Student: The target is a GntR family transcriptional regulator from the Rhizobium/Agrobacterium group, with this sequence: MTQASQSHLAYLALEKLIVTLGVEPGAIVNERQLIELTGHGRTPVREAIQRLAWENLIRVRPRVGLQITHINPMDRNNILQARRQLEPMAVALAAQNICEPLRRALEDCSGKMVQSSDNDDILTFYEADKHLDEIVAEACPNSFIASSLWPLQTHFRRIWFSSADTAALKTAVQMHLDIINALLDGNSERAEQADTKLLSHHATT

The starting design is an 80-residue minibinder: GETMLDRAQRVLEEAIRGAAGRITPKYAKALIQFVRSILKEARKNPDEEARRASGRRLVAIVKPLATEDQYAELQRILDA

This is the structural model for those sequences.
């Protein structure tokens, strides 16, 4: 892993708070609060806010502040429509490029997925789920697919986190393990099918 | 190397600081379950003294968020 910039570290910290509902949808905050919360300087935080605004996780409202965006009723289905067209291909392509560092990362993800399910630990699931998306994005040779998926995956993670219970967590873990196992086996067809099944499951729940 | 418990403490401190003192019941439950999970996984570590010292710190951080029952459960896991 290369050294992450202060801007990227600030972005990751803020994104995690928004996605895990540490800061509520619709909440109004200001830049000073975000500097204090992340422990990063003004410039890195401003750059992180620009990324979050571009991804529609924050709305900059003149003379009011920074608003964490709401979750709209149609977002779940609209995001799944887009993911269904791109994500199964992304995992299929990624399955062909699982190198030694990424293999170890997938095994770590698998362990954390099991741990989260066994212990009813949705925050550990958040970490593993996000890390799996990072591994797929790194292994997927088509960067346009990977970059298009990232904001969709981030928003869906926030939506899922907002409503998930213990039963949802156990089911999600099993379906993600199917994807991880297909990736570890280098099996593009199984990876594609496992991801399609996950997305279909999300559409009915 | 950062240990699993040290990493967990940093994650927890960042999460609480990031919530700006406005921790919803749902988020508090998630943080408490995270600590519970970490303590259970840490029991696989043979270094009992380091495990208990770091675990006590994690429990102290979430104590203000926990109900009496939740806190007692965390203590049982830590002490076992």

How does it sit on the target?

Tutor: Every structure and effect here is a computed prediction, unconfirmed by experiment. The binder docks mainly through helix 2. Its Y27 lies against target T20, L21 and G22, while its A30 and F34 cover target L123. Farther along, binder Q33, R36, S37 and E41 meet a polar patch formed by target Q115, N119, D120 and D121. Outside that helix, binder T24 rests on target E24, and binder R17 reaches target L37.

Student: Taking that as the parent, what does Y to H at position 27 do?

Tutor: Predicted binding is much weaker. The tyrosine lies over target T20, L21 and G22, where a helix runs into a loop, and with histidine no reliable docking emerges. The smaller, more polar ring probably covers that surface poorly.

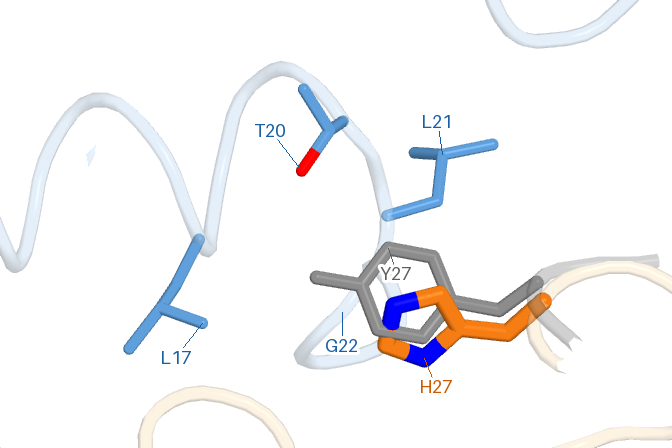
Y to H at position 27 is overlaid on the parent's pose, with the old side chain gray, the new one orange, and target L17, T20, L21 and G22 blue. Throughout, dashed lines are the polar contacts of just the one model drawn; the text follows the consensus of the predictions, so the two can differ.

Student: What about L to F at position 31?

Tutor: Computed binding goes down sharply. This helix 2 leucine only grazes target L123, yet the mutant cannot be placed with confidence. There may be too little room for a rigid aromatic ring.

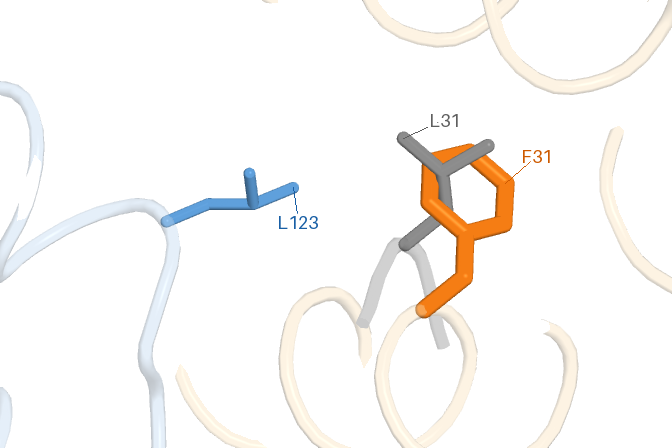
L to F at position 31 is overlaid on the parent's pose beside target L123.

Student: And F to H at position 34?

Tutor: That replacement is predicted to improve binding, and the mutant becomes the parent. Histidine keeps the phenylalanine's packing against target D121 and L123 and adds a hydrogen bond to D121. A ring with polar nitrogens seems to suit this border between greasy and charged surface. Nearby, binder E41 gains a hydrogen bond to target N119, while binder S37 loses its bond to target Q115.

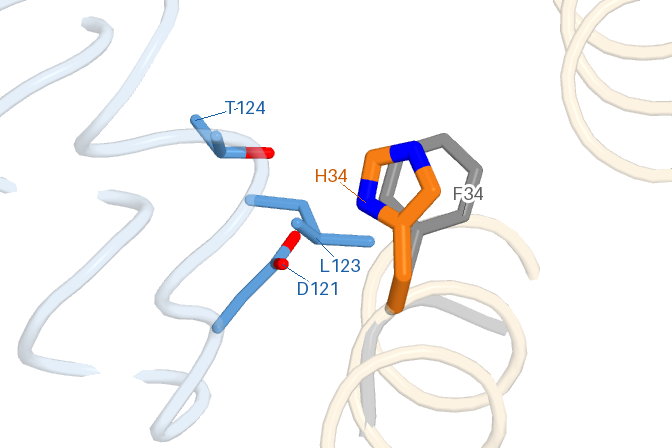
F to H at position 34 is shown with target D121, L123 and T124.

Student: How does T to S at position 24 fare?

Tutor: Predicted binding is about the same, so the parent stays. Both versions of this loop residue rest on target E24. Serine adds a hydrogen bond to the backbone of target L21, but binder Q33 loses its bond to the backbone of target D120, perhaps cancelling the gain.

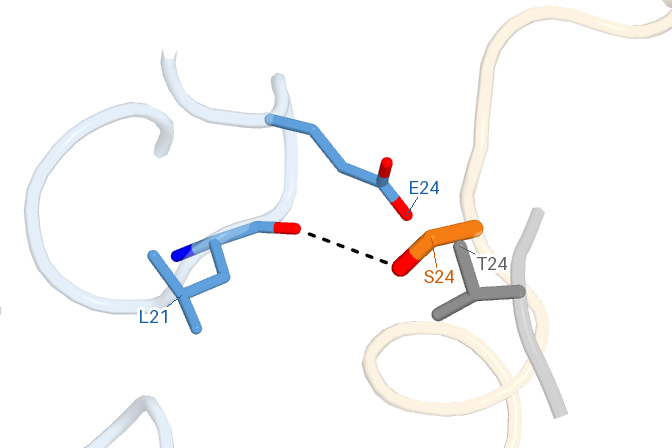
T to S at position 24 appears beside target L21 and E24.

Student: What happens with N to D at position 45?

Tutor: Computed binding hardly moves, and the replacement is dropped. Neither residue makes lasting contact with the target from this loop, so the new charge presumably has little to act on.

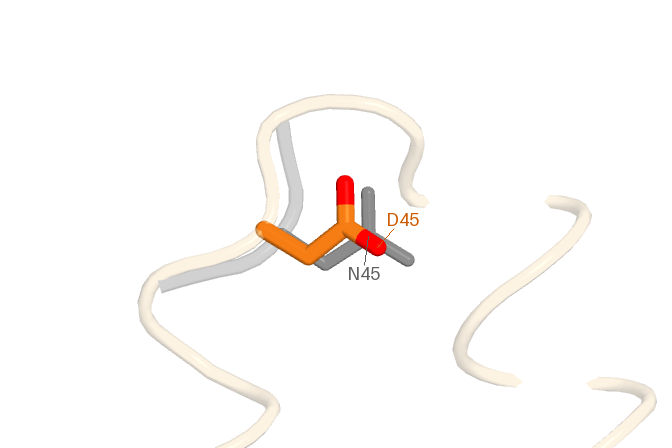
N to D at position 45 is shown with no target residue close enough to draw.

Student: And K to R at position 40?

Tutor: It leaves predicted binding essentially unchanged, so lysine stays. From helix 2, lysine brushes target N119, and arginine brushes both D118 and N119. Keeping the charge at such a loose contact appears to matter little, although binder Q33 loses its bond to target D120.

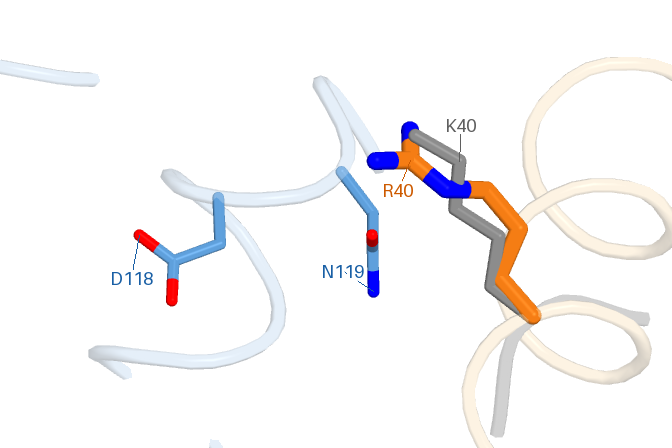
K to R at position 40 is drawn with target D118 and N119.

Student: What does V to E at position 11 do?

Tutor: It is predicted to stabilize the complex and is carried forward. The valine, in helix 1, only skims target K16, and glutamate has no persistent target contact. Longer-range attraction to that lysine is conceivable, but the contacts don't explain the gain.

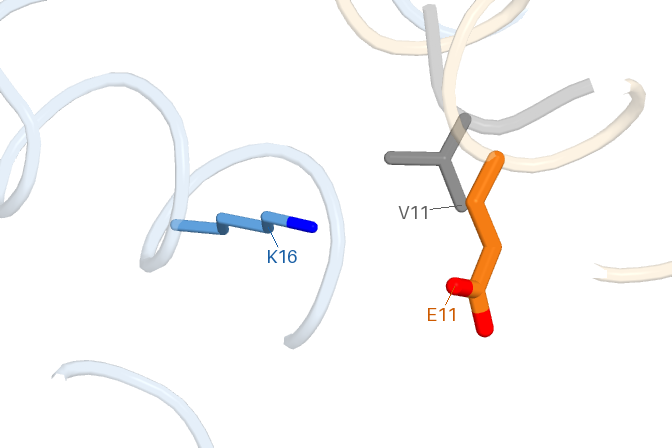
V to E at position 11 is shown near target K16.

Student: How about H to R at position 34?

Tutor: Computed binding goes down. In the current parent, histidine hydrogen bonds to target D121 and T124. Arginine keeps the T124 bond and the packing on D121 and L123, and even forms a salt bridge with target E127, but gives up the D121 bond. That bond from a compact ring may be worth more than a charge pair on a flexible chain.

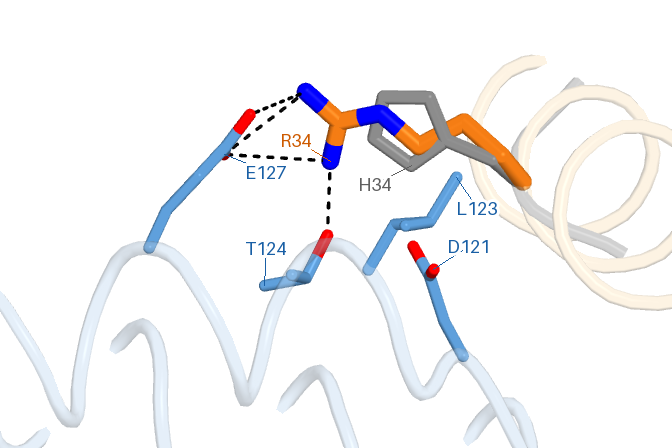
H to R at position 34 appears among target D121, L123, T124 and E127.

Student: What comes of A to M at position 30?

Tutor: Predicted binding stays level, and the parent keeps alanine. Alanine touches target L123, whereas methionine also reaches I122 and F161, and binder R17 regains its packing on target L37. There is evidently room, but the cost of ordering a long side chain may offset the added contact.

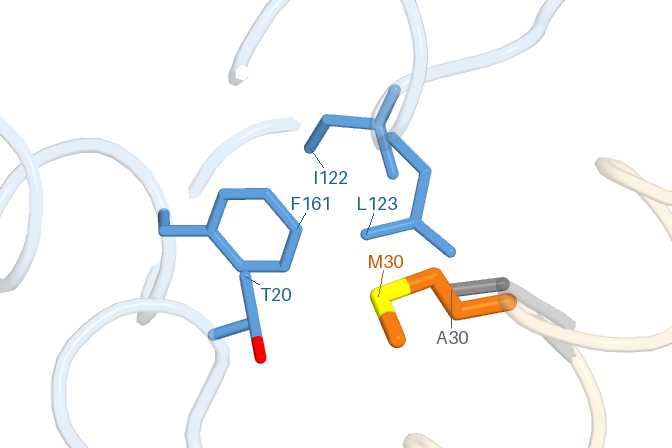
A to M at position 30 is shown with target T20, I122, L123 and F161.

Student: And Y to S at position 27?

Tutor: This is predicted to impair binding severely. The mutant has no dependable placement on the target. Serine keeps a hydroxyl, but that apparently cannot stand in for a ring spread across target T20, L21 and G22.

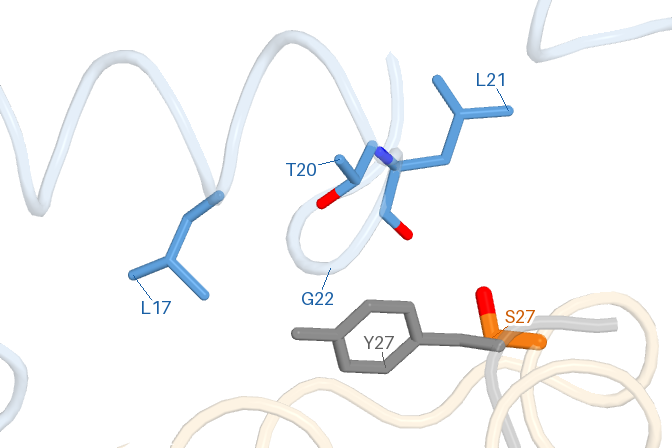
Y to S at position 27 is overlaid on the parent's pose by target L17, T20, L21 and G22.

Student: What about H to F at position 34, restoring the starting residue?

Tutor: Predicted binding is weaker, so histidine stays. Phenylalanine still lies against target L123 but cannot hydrogen bond to D121 or T124. Binder R17 and S37 recover contacts with target L37 and Q115, respectively, without making up the difference. This supports the idea that histidine's polar contacts matter.

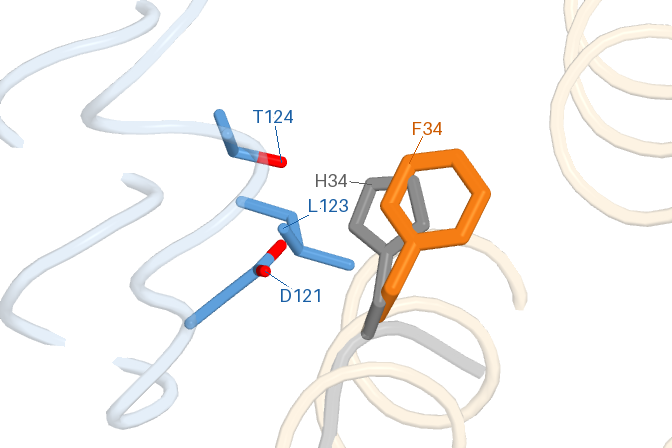
H to F at position 34 is drawn beside target D121, L123 and T124.

Student: How does Y to I at position 27 turn out?

Tutor: Computed binding goes down a long way. Isoleucine holds on to target L21 but loses T20 and G22. Being hydrophobic seems insufficient here, as a short, branched chain lacks tyrosine's reach and flat face.

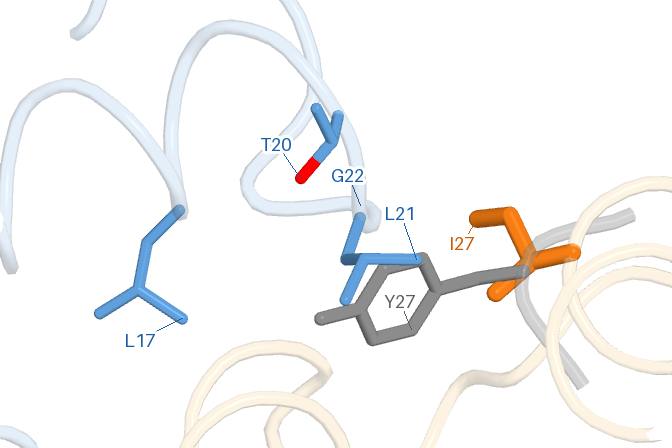
Y to I at position 27 appears with target L17, T20, L21 and G22.

Student: What does A to L at position 20 do?

Tutor: Predicted binding is much stronger, and this mutant becomes the parent. Neither alanine nor leucine keeps contact with the target from this loop, but the binder shifts its pose. Binder T24 now hydrogen bonds to the backbone of target L21, pairs backbone to backbone with target G22, and rests against target V23. Leucine may act indirectly, by shaping the loop that carries T24.

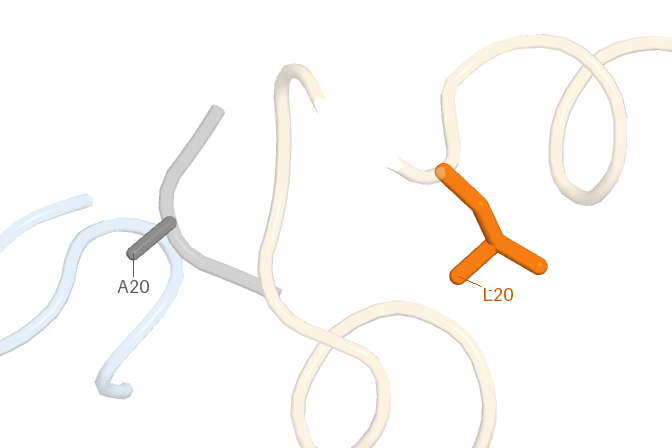
A to L at position 20 is shown with the old binder overlaid on the new pose and no target residue close enough to draw.

Student: And Q to N at position 33?

Tutor: It is predicted to destabilize the complex greatly. Glutamine hydrogen bonds to the backbone of target N119, while the shorter asparagine bonds to the backbone and side chain of target D120. The pose shifts, and binder T24 loses its hold on target L21, G22 and V23. Binder R17 gains a bond to target L37, and binder E11 pairs with target K16 but also nears the like-charged target E127. The lost loop contacts plausibly outweigh the new bonds.

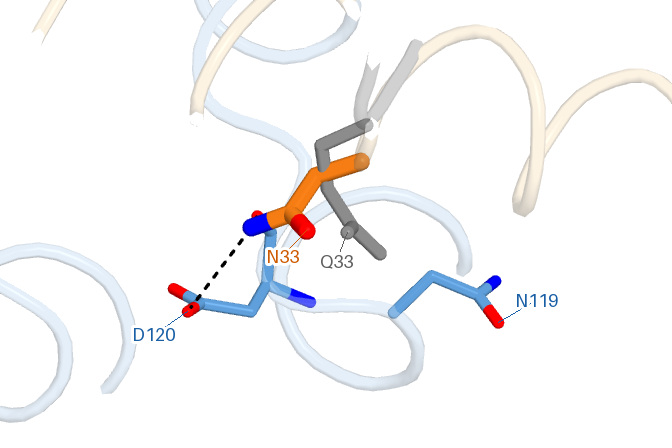
Q to N at position 33 is drawn with target N119 and D120.

Student: What happens with E to R at position 41?

Tutor: Computed binding goes down steeply. Glutamate lies against target Q115 and hydrogen bonds to N119. Arginine keeps that packing but bonds to Q115 instead. The binder moves, with the same gains and losses at its E11, R17 and T24 as in the previous mutant. This suggests that changes at the polar end of helix 2 can unseat the distant loop.

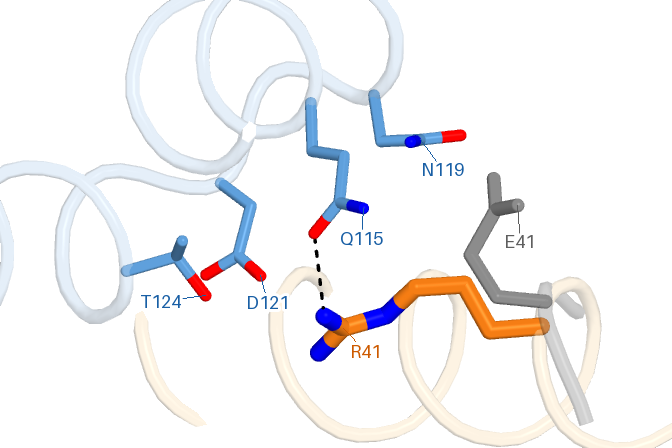
E to R at position 41 is shown with target Q115, N119, D121 and T124.

Student: How about Y to Q at position 27?

Tutor: Predicted binding is far weaker. In this parent, tyrosine touches target L17, T20, G22 and L123, bridging separate stretches of the chain. With glutamine, the docking is uncertain, probably because a flexible amide cannot replace the broad ring.

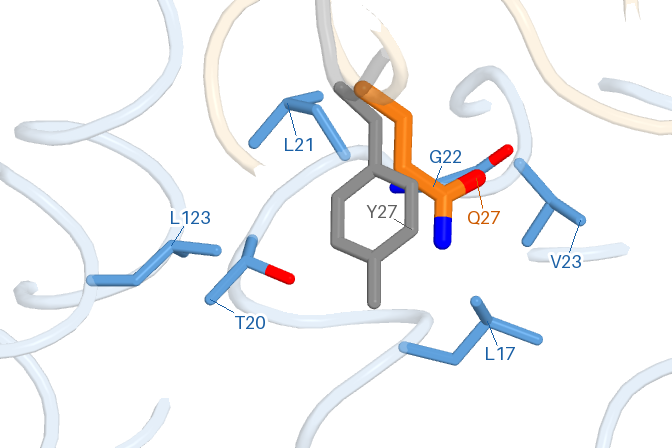
Y to Q at position 27 is overlaid on the parent's pose among target L17, T20, L21, G22, V23 and L123.

Student: Where does that leave the design?

Tutor: The best design carries V to E at position 11, A to L at position 20 and F to H at position 34. Its predicted binding is much stronger than the starting design's, and its interface is modelled with confidence. Its sequence is: GETMLDRAQRELEEAIRGALGRITPKYAKALIQHVRSILKEARKNPDEEARRASGRRLVAIVKPLATEDQYAELQRILDA

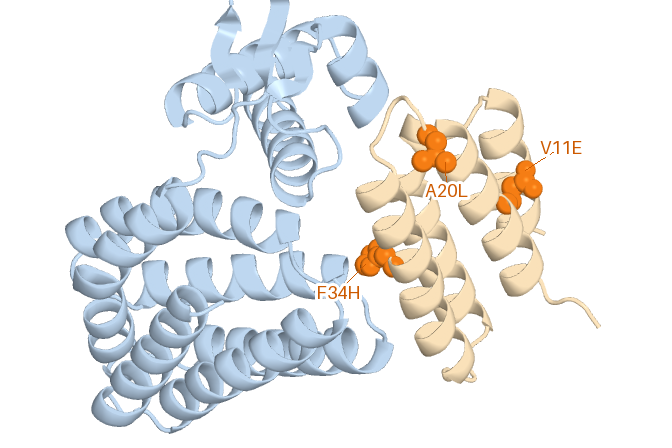
The whole final complex shows the target in pale blue, the binder in pale orange, and side chains that differ from the start as orange spheres.

Student: So what does this target want from a binder?

Tutor: The predictions favor a helix that covers target L123, with an aromatic anchor toward one end and hydrogen bonding groups toward the other. The anchor is tyrosine at binder position 27, where histidine, serine, isoleucine and glutamine all fall far short. Position 34 favors histidine, which packs on target L123 while bonding to D121 and T124, over phenylalanine or arginine. Between them, position 30 accepts alanine or methionine, but position 31 strongly prefers leucine to phenylalanine.

At the polar end, binder Q33, S37, K40 and E41 all hydrogen bond to target N119. The predictions argue against shortening Q33 to asparagine or turning E41 into arginine, even though both replacements make new bonds. Away from direct contact, they favor glutamate at position 11, for unclear reasons, and especially leucine at position 20, which comes with a pose that seats binder T24 against the target loop from L21 to E24.